# Design review: a nanobody against a DUF4177 protein

The starting design is a 121-residue nanobody (VHH) that finds no dependable position on its target when the two are modelled together. The target is a DUF4177 domain-containing protein from Oscillatoriales, possibly just one domain of it.

Target sequence: MQKWEYLLAEASPYPFGDKLITIYINGKEWRQWKDKTLYELVNYLGNEGWELVAFSHNSKSDNNYLIFKRPKMTI

Starting nanobody: QVQLVESGGGLVQAGGSLRLSCAASGFTSRIISMHWYRQAPGKEREWVAAIIASDDDTHYADSVKGRFTISRDNAKNTVYLQMNSLKPEDTAVYYCNVKTRDEGGFFDKYWGQGTQVTVSS

Backbone model:
Amino acid sequence: MQKWEYLLAEASPYPFGDKLITIYINGKEWRQWKDKTLYELVNYLGNEGWELVAFSHNSKSDNNYLIFKRPKMTI
Amino acid sequence: QVQLVESGGGLVQAGGSLRLSCAASGFTSRIISMHWYRQAPGKEREWVAAIIASDDDTHYADSVKGRFTISRDNAKNTVYLQMNSLKPEDTAVYYCNVKTRDEGGFFDKYWGQGTQVTVSS
Repeated sequence: MQKWEYLLAEASPYPFGDKLITIYINGKEWRQWKDKTLYELVNYLGNEGWELVAFSHNSKSDNNYLIFKRPKMTI
Repeated sequence: QVQLVESGGGLVQAGGSLRLSCAASGFTSRIISMHWYRQAPGKEREWVAAIIASDDDTHYADSVKGRFTISRDNAKNTVYLQMNSLKPEDTAVYYCNVKTRDEGGFFDKYWGQGTQVTVSS
């Protein structure tokens, strides 16, 4: 049976831009990705083998939640 | 409860300066960023500046770069906006905004009531 590993990205953009103010990956802040775009983050994770499977915007907090998956490696 | 109280607004002539303050209290979640927004009569609220709590990095809208400076005092949970070289188009109600994140990954936003800034020519 195919097993999956998952990644949760939590990203807060500037209100009037596509650059990120803060980014959390599985609850850990990724400070080096500050001032990068959400587009750049998604493509970086894609190049690392992650498939985006869900995207949600919370208008109350003005935050983006992205769920990625990739095949879990056995060896 | 959570309170954000802005102060320091007023009337100033073009080319003058003002310093806004926002005192934050009652927060139980981690503050991750603090912001200033403004709203001129008949216009949409616009973002002005941000400071990131983890490293004090600052960001500005293009319209205020080089004239405005955001800063904060961690000991007092207070954010400031130093506004220099003021122009009539800076006339607006200025709002403090705080974004938080709890340990469960839930984000929230909080707003102050605003302080009026009027720049006369």

All structures and effects on binding are computational judgments drawn from predicted interfaces, and none is measured. Numbering is sequential along each chain and follows no antibody scheme. Each trial modifies the parent, the best design so far. Target residues are identified as such, and all others belong to the nanobody.

## Trial 1: F107A

In a word, the predicted effect of F107A is neutral. The substitution trims an aromatic side chain in CDR3 to a methyl group. Neither version docks reliably, so there are no contacts to compare, and Phe107 stays.

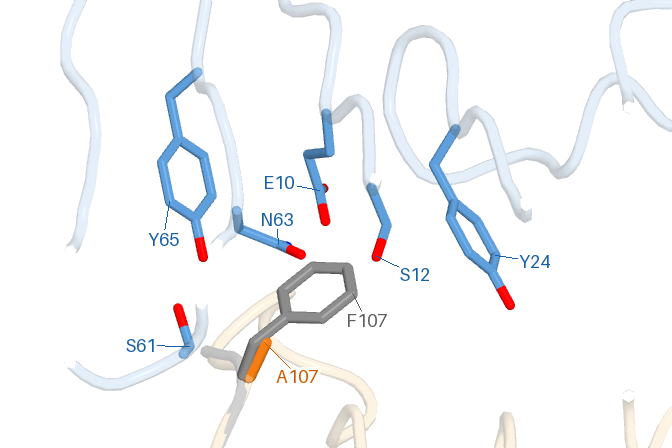
F107A, with the old side chain in gray, the new one in orange, and target residues including Glu10, Tyr24 and Tyr65 in blue. In every panel, a dashed line is a polar contact in that particular model; the description keeps to bonds found in a majority of the models.

## Trial 2: F106Y

With F106Y, the modelled hold on the target is essentially unchanged. Adding a hydroxyl to this CDR3 ring leaves the nanobody's placement unresolved, and the parent stands.

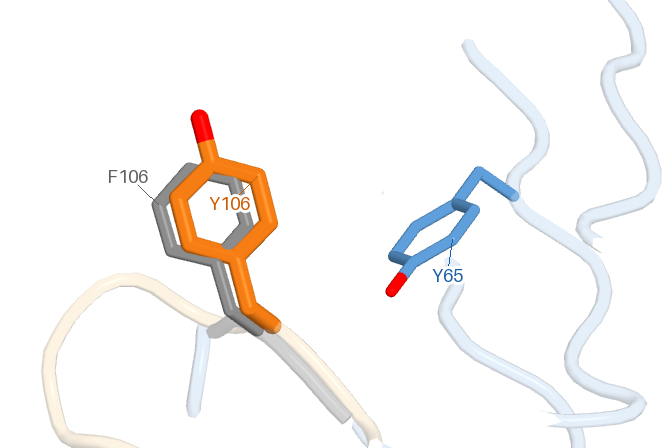
F106Y beside target Tyr65.

## Trial 3: D108Y

The D108Y variant is predicted to perform better than the parent. The nanobody now adopts a well-defined position, although Tyr108 in CDR3 only grazes target Ser61. So slight a contact does not explain the gain. D108Y is carried forward.

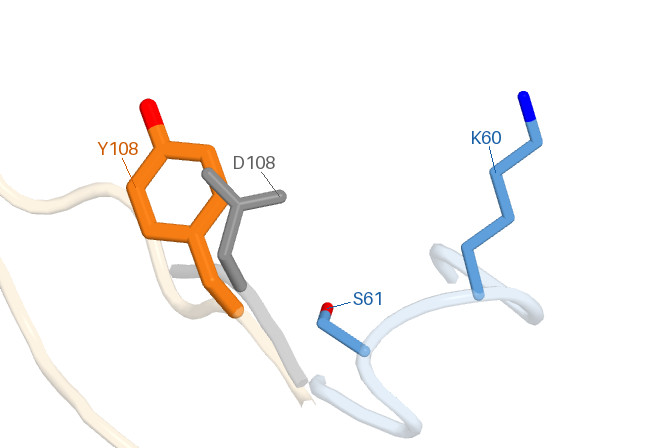
D108Y with target Lys60 and Ser61.

## Trial 4: R101K

The computed verdict on R101K is far worse. In the parent, Arg101 of CDR3 forms a salt bridge with target Glu10 and rests against target Tyr24. With lysine, the complex loses its reliable placement. Since the charge is preserved, the site probably depends on arginine's reach and its flat guanidinium group, which can pair with a carboxylate while lying against a ring. Arg101 stays.

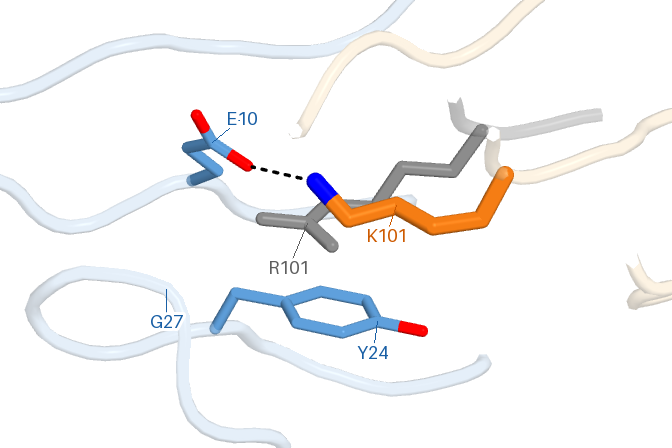
R101K with target Glu10, Tyr24 and Gly27.

## Trial 5: D57Q

With D57Q, the predicted grip stays about the same. Asp57 in CDR2 makes a salt bridge with target Lys34 but lies near the like charge of target Asp35. Glutamine hydrogen bonds to that lysine instead, so weaker attraction may be offset by less repulsion. Elsewhere, Phe107 gains contact with target Thr22, while Asp55 stops resting on target Lys34. The parent is retained.

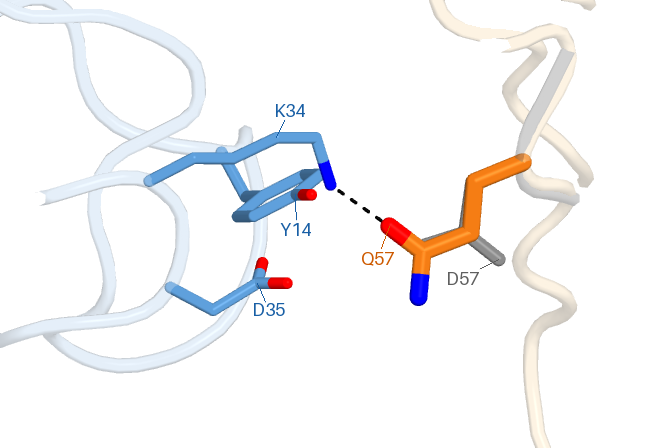
D57Q with target Tyr14, Lys34 and Asp35.

## Trial 6: K99R

Against the target, K99R is predicted to fare far worse than the parent. Lys99 in CDR3 hydrogen bonds to the target's Ser12, Asn63 and Pro13 backbone, whereas the arginine variant cannot be placed with confidence. This polar site may suit a compact ammonium tip better than a broad guanidinium. Lys99 stays.

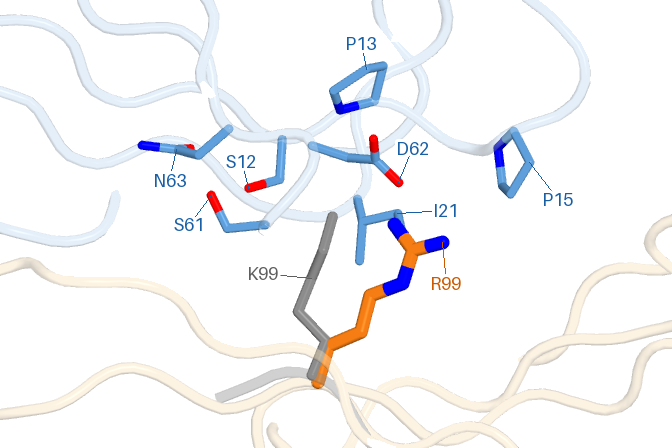
K99R among target residues including Ser12, Pro13 and Asn63.

## Trial 7: F107Y + Y108L

Summed up in a word, the prediction for F107Y + Y108L is neutral. Phe107 nestles among the target's Glu10, Ser12, Tyr24, Asn63 and Tyr65, and its backbone hydrogen bonds to the last of these. Tyr107 gives up target Tyr24 and Tyr65 but hydrogen bonds to target Thr22, while Ile32 gains contact with target Ile21 and Thr22. Leu108, like the tyrosine before it, merely brushes target Ser61. Gains and losses may cancel, and neither substitution is kept.

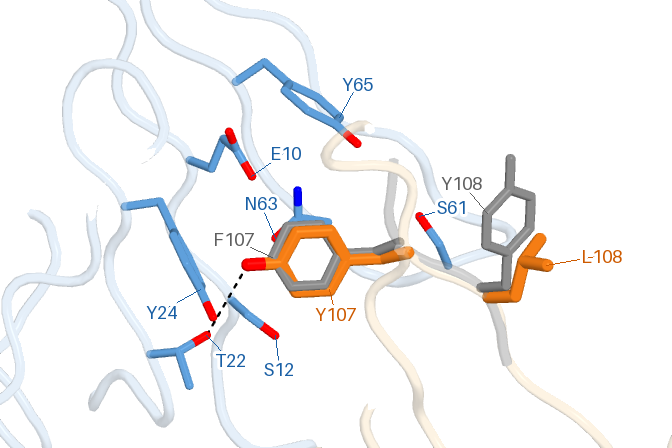
F107Y + Y108L with target residues including Thr22, Tyr24, Ser61 and Tyr65.

## Trial 8: F107W + Y108E

With F107W + Y108E, the modelled hold tightens. Trp107 keeps phenylalanine's packing against the target's Ser12, Tyr24, Asn63 and Tyr65, and adds a hydrogen bond to target Glu10, for which the indole NH is a natural donor. The backbone bond from position 107 to target Tyr65 disappears, as does Lys99's bond to the target's Pro13 backbone. Glu108 hardly meets target Ser61. The contacts point toward tryptophan, but this trial cannot separate the substitutions. Both enter the parent.

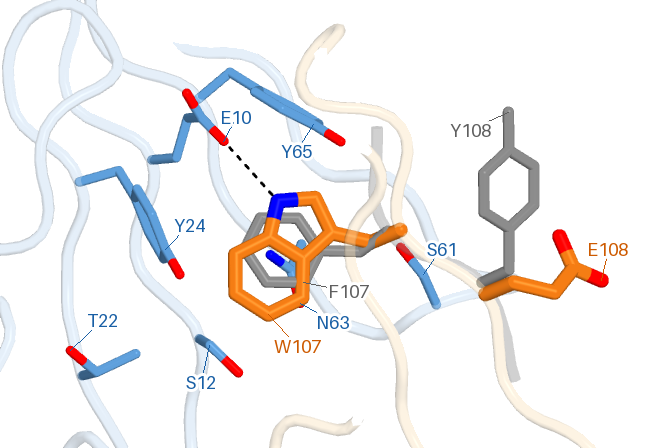
F107W + Y108E with target residues including Glu10, Tyr24, Ser61 and Tyr65.

## Trial 9: K99H

The K99H variant performs far worse than the parent in the prediction. Lys99 here hydrogen bonds to the target's Ser12, Asn63 and Ser61 backbone. Histidine makes no lasting target contact, plausibly because it is shorter and mostly uncharged. Arg30 also loses its salt bridge to target Glu29, and His35 its contact with target Pro15. New contacts from Ile32 to target Thr22 and from Ser54 to target Glu29 apparently do not compensate, and the substitution is dropped.

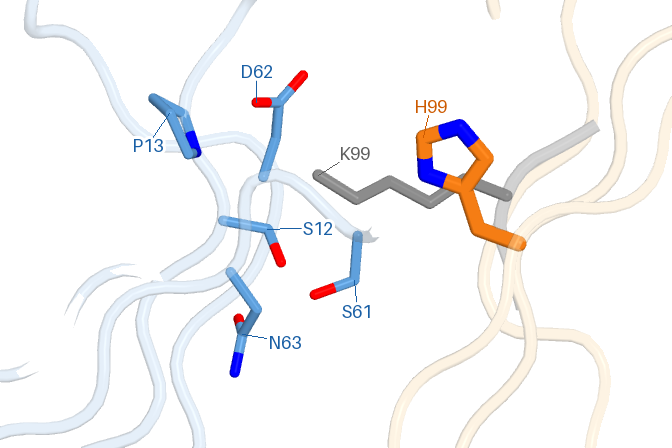
K99H with target residues including Ser12, Ser61 and Asn63.

## Trial 10: W107F

In brief, the computed result for W107F is far worse. Phenylalanine covers the same patch as tryptophan but cannot donate the hydrogen bond to target Glu10. Because Glu108 remains, this reversal isolates position 107 and supports crediting tryptophan with the earlier gain, probably through that bond and perhaps its larger ring. Trp107 stays.

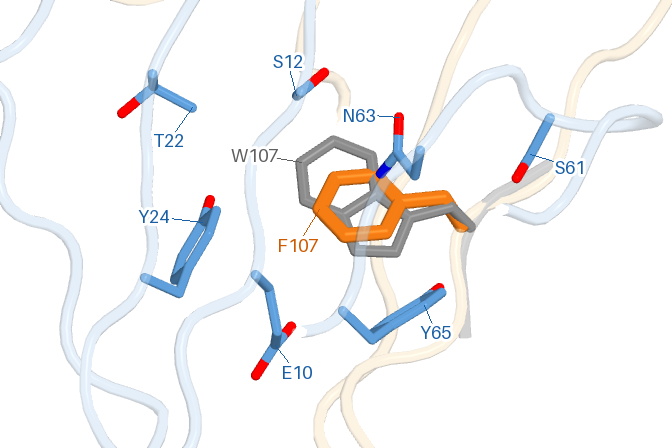
W107F with target residues including Glu10, Ser12, Tyr24 and Tyr65.

## Trial 11: D57I

With D57I, the predicted hold loosens sharply. Isoleucine still leans on target Lys34 but cannot replace aspartate's salt bridge. Nearby, Ile52 loses contact with target Tyr14 and Lys34. Ser54 exchanges packing against target Arg31 for a hydrogen bond to target Glu29, and Ile32 meets target Tyr24. Nonpolar contact at position 57 appears insufficient, even without the repulsion from target Asp35. The parent stands.

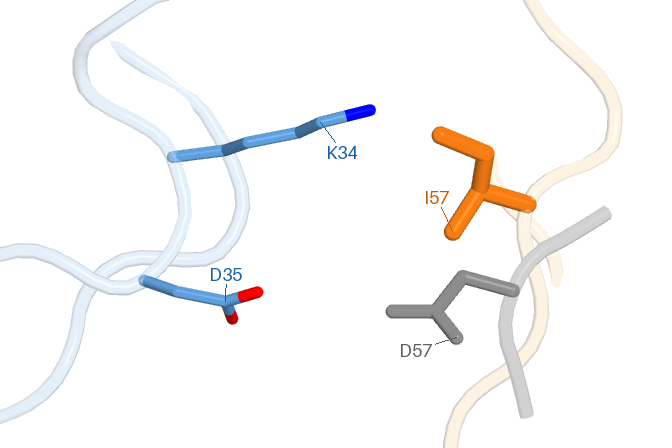
D57I with target Lys34 and Asp35.

## Trial 12: D57N

Against the target, D57N is expected to perform far worse than the parent. Asparagine loses the salt bridge and only skims target Lys34 and Asp35, while Arg30 in CDR1 loses its bonds to target Tyr24 and Glu29. Glutamine was tolerated in an earlier parent, so charge may be dispensable if the side chain is long enough to hydrogen bond to the target lysine. Asp57 stays.

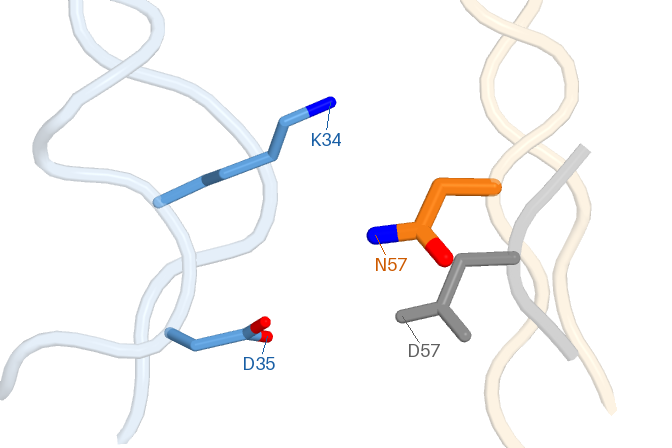
D57N with target Lys34 and Asp35.

## Trial 13: D55Y

In a word, the prediction for D55Y is worse. Asp55 in CDR2 lies against target Lys34, whereas tyrosine lies against target Arg31. Ile52 loses contact with that lysine, and Ser54 with that arginine. A bulky neutral ring may unsettle the loop where a small acid suits the basic surface. The substitution is not kept.

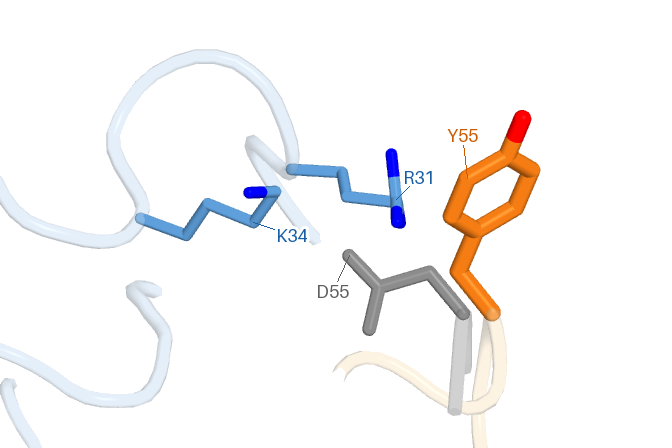
D55Y with target Arg31 and Lys34.

## Trial 14: K99N

With K99N, the computed grip weakens greatly. Lysine's hydrogen bonds to the target's Ser12, Asn63 and Ser61 backbone vanish, and asparagine finds no consistent partner. Ser54 also parts from target Arg31. Polarity without lysine's length and charge seems inadequate here, and the parent is retained.

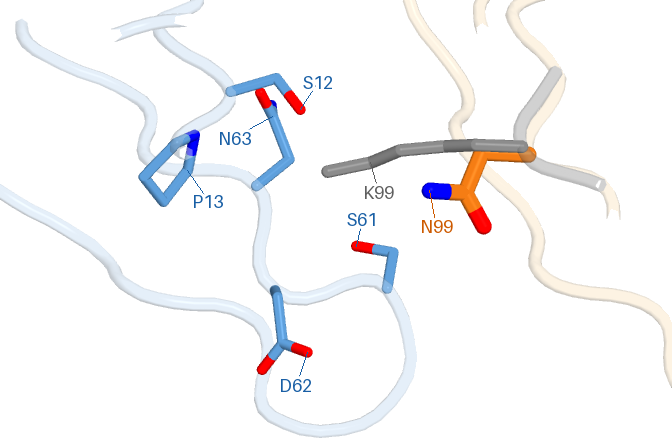
K99N with target residues including Ser12, Ser61 and Asn63.

## Trial 15: K109R

The K109R variant is predicted to outperform the parent. Lys109 in CDR3 contacts target Ser61 and forms a salt bridge with target Asp62. Arginine gives up the bridge but lies against both residues and hydrogen bonds to the backbone of target Ser59 and Lys60. Lys99 also shifts, leaving the backbone of target Ser61 for those of target Pro13 and Asp62, and settling against that aspartate. Arginine's multiple donors probably suit this loop's exposed carbonyls. K109R is carried forward.

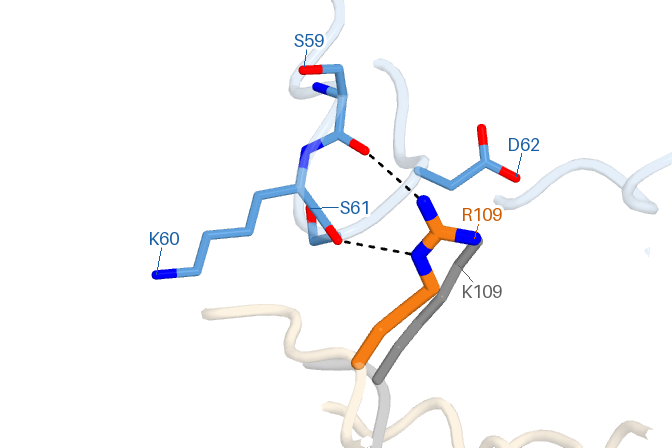
K109R with target Ser59, Lys60, Ser61 and Asp62.

## Trial 16: G105D + W107F

Put briefly, G105D + W107F is predicted to be far worse. Gly105 in CDR3 hydrogen bonds through its backbone to target Tyr65, whereas Asp105 makes only glancing contact with target Glu10 and Tyr65. Phe107 loses tryptophan's contacts with those same residues and picks up target Thr22. His59 parts from target Phe16, and Lys99 loses some of its contact with target Pro13 and Asp62. W107F was already very costly alone, so the share due to G105D is unknown. Neither is kept.

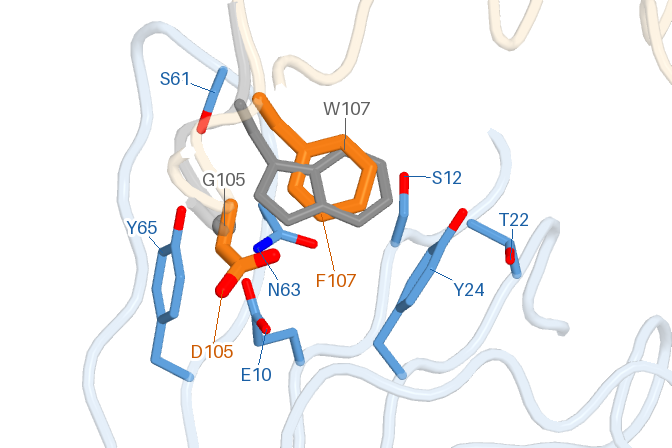
G105D + W107F with target residues including Glu10, Thr22 and Tyr65.

## The best design: F107W + D108E + K109R

The design from trial 15 is the best overall. It is predicted to bind far better than the start, and its interface is modelled with confidence.

Final nanobody: QVQLVESGGGLVQAGGSLRLSCAASGFTSRIISMHWYRQAPGKEREWVAAIIASDDDTHYADSVKGRFTISRDNAKNTVYLQMNSLKPEDTAVYYCNVKTRDEGGFWERYWGQGTQVTVSS

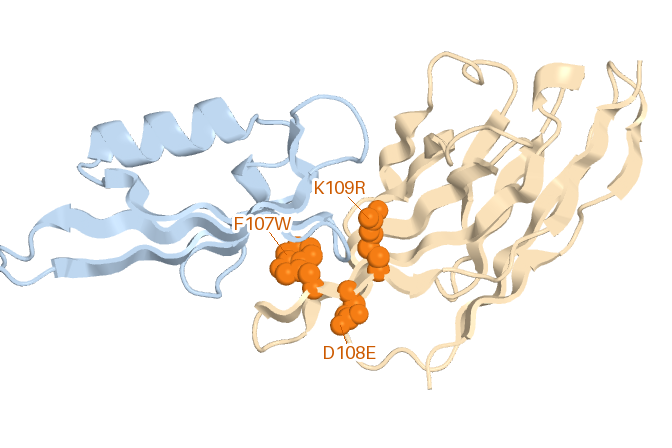
The whole final complex, with the target in pale blue, the nanobody in pale orange, and side chains that differ from the start as orange spheres.

## What this target wants from a binder

The predictions favor a CDR3 with closely matched hydrogen bond donors. Trp107 and Arg101 both engage target Glu10 while lying against target Tyr24. Lys99 reaches between the target's Ser12, Pro13 and Asp62, and Arg109 holds the target's loop backbone at Ser59 and Lys60. Similar side chains are not interchangeable: the predictions disfavor lysine at 101, phenylalanine in place of Trp107, and arginine, histidine or asparagine at 99. Position 108 makes little contact, although replacing its aspartate with tyrosine helps for unexplained reasons.

In CDR2, the predictions favor polar partners for target Lys34, which forms salt bridges with Asp55 and Asp57 in the final model. Glutamine is tolerated at 57, but isoleucine or asparagine there and tyrosine at 55 are best avoided.

His35, Trp47, Ile52 and His59 together cover the target loop from Tyr14 to Phe16. Arg30 bonds to target Tyr24 and Glu29, and the Gly105 backbone to target Tyr65. None of these nanobody positions is varied on its own, so the case for preserving them rests on their modelled contacts.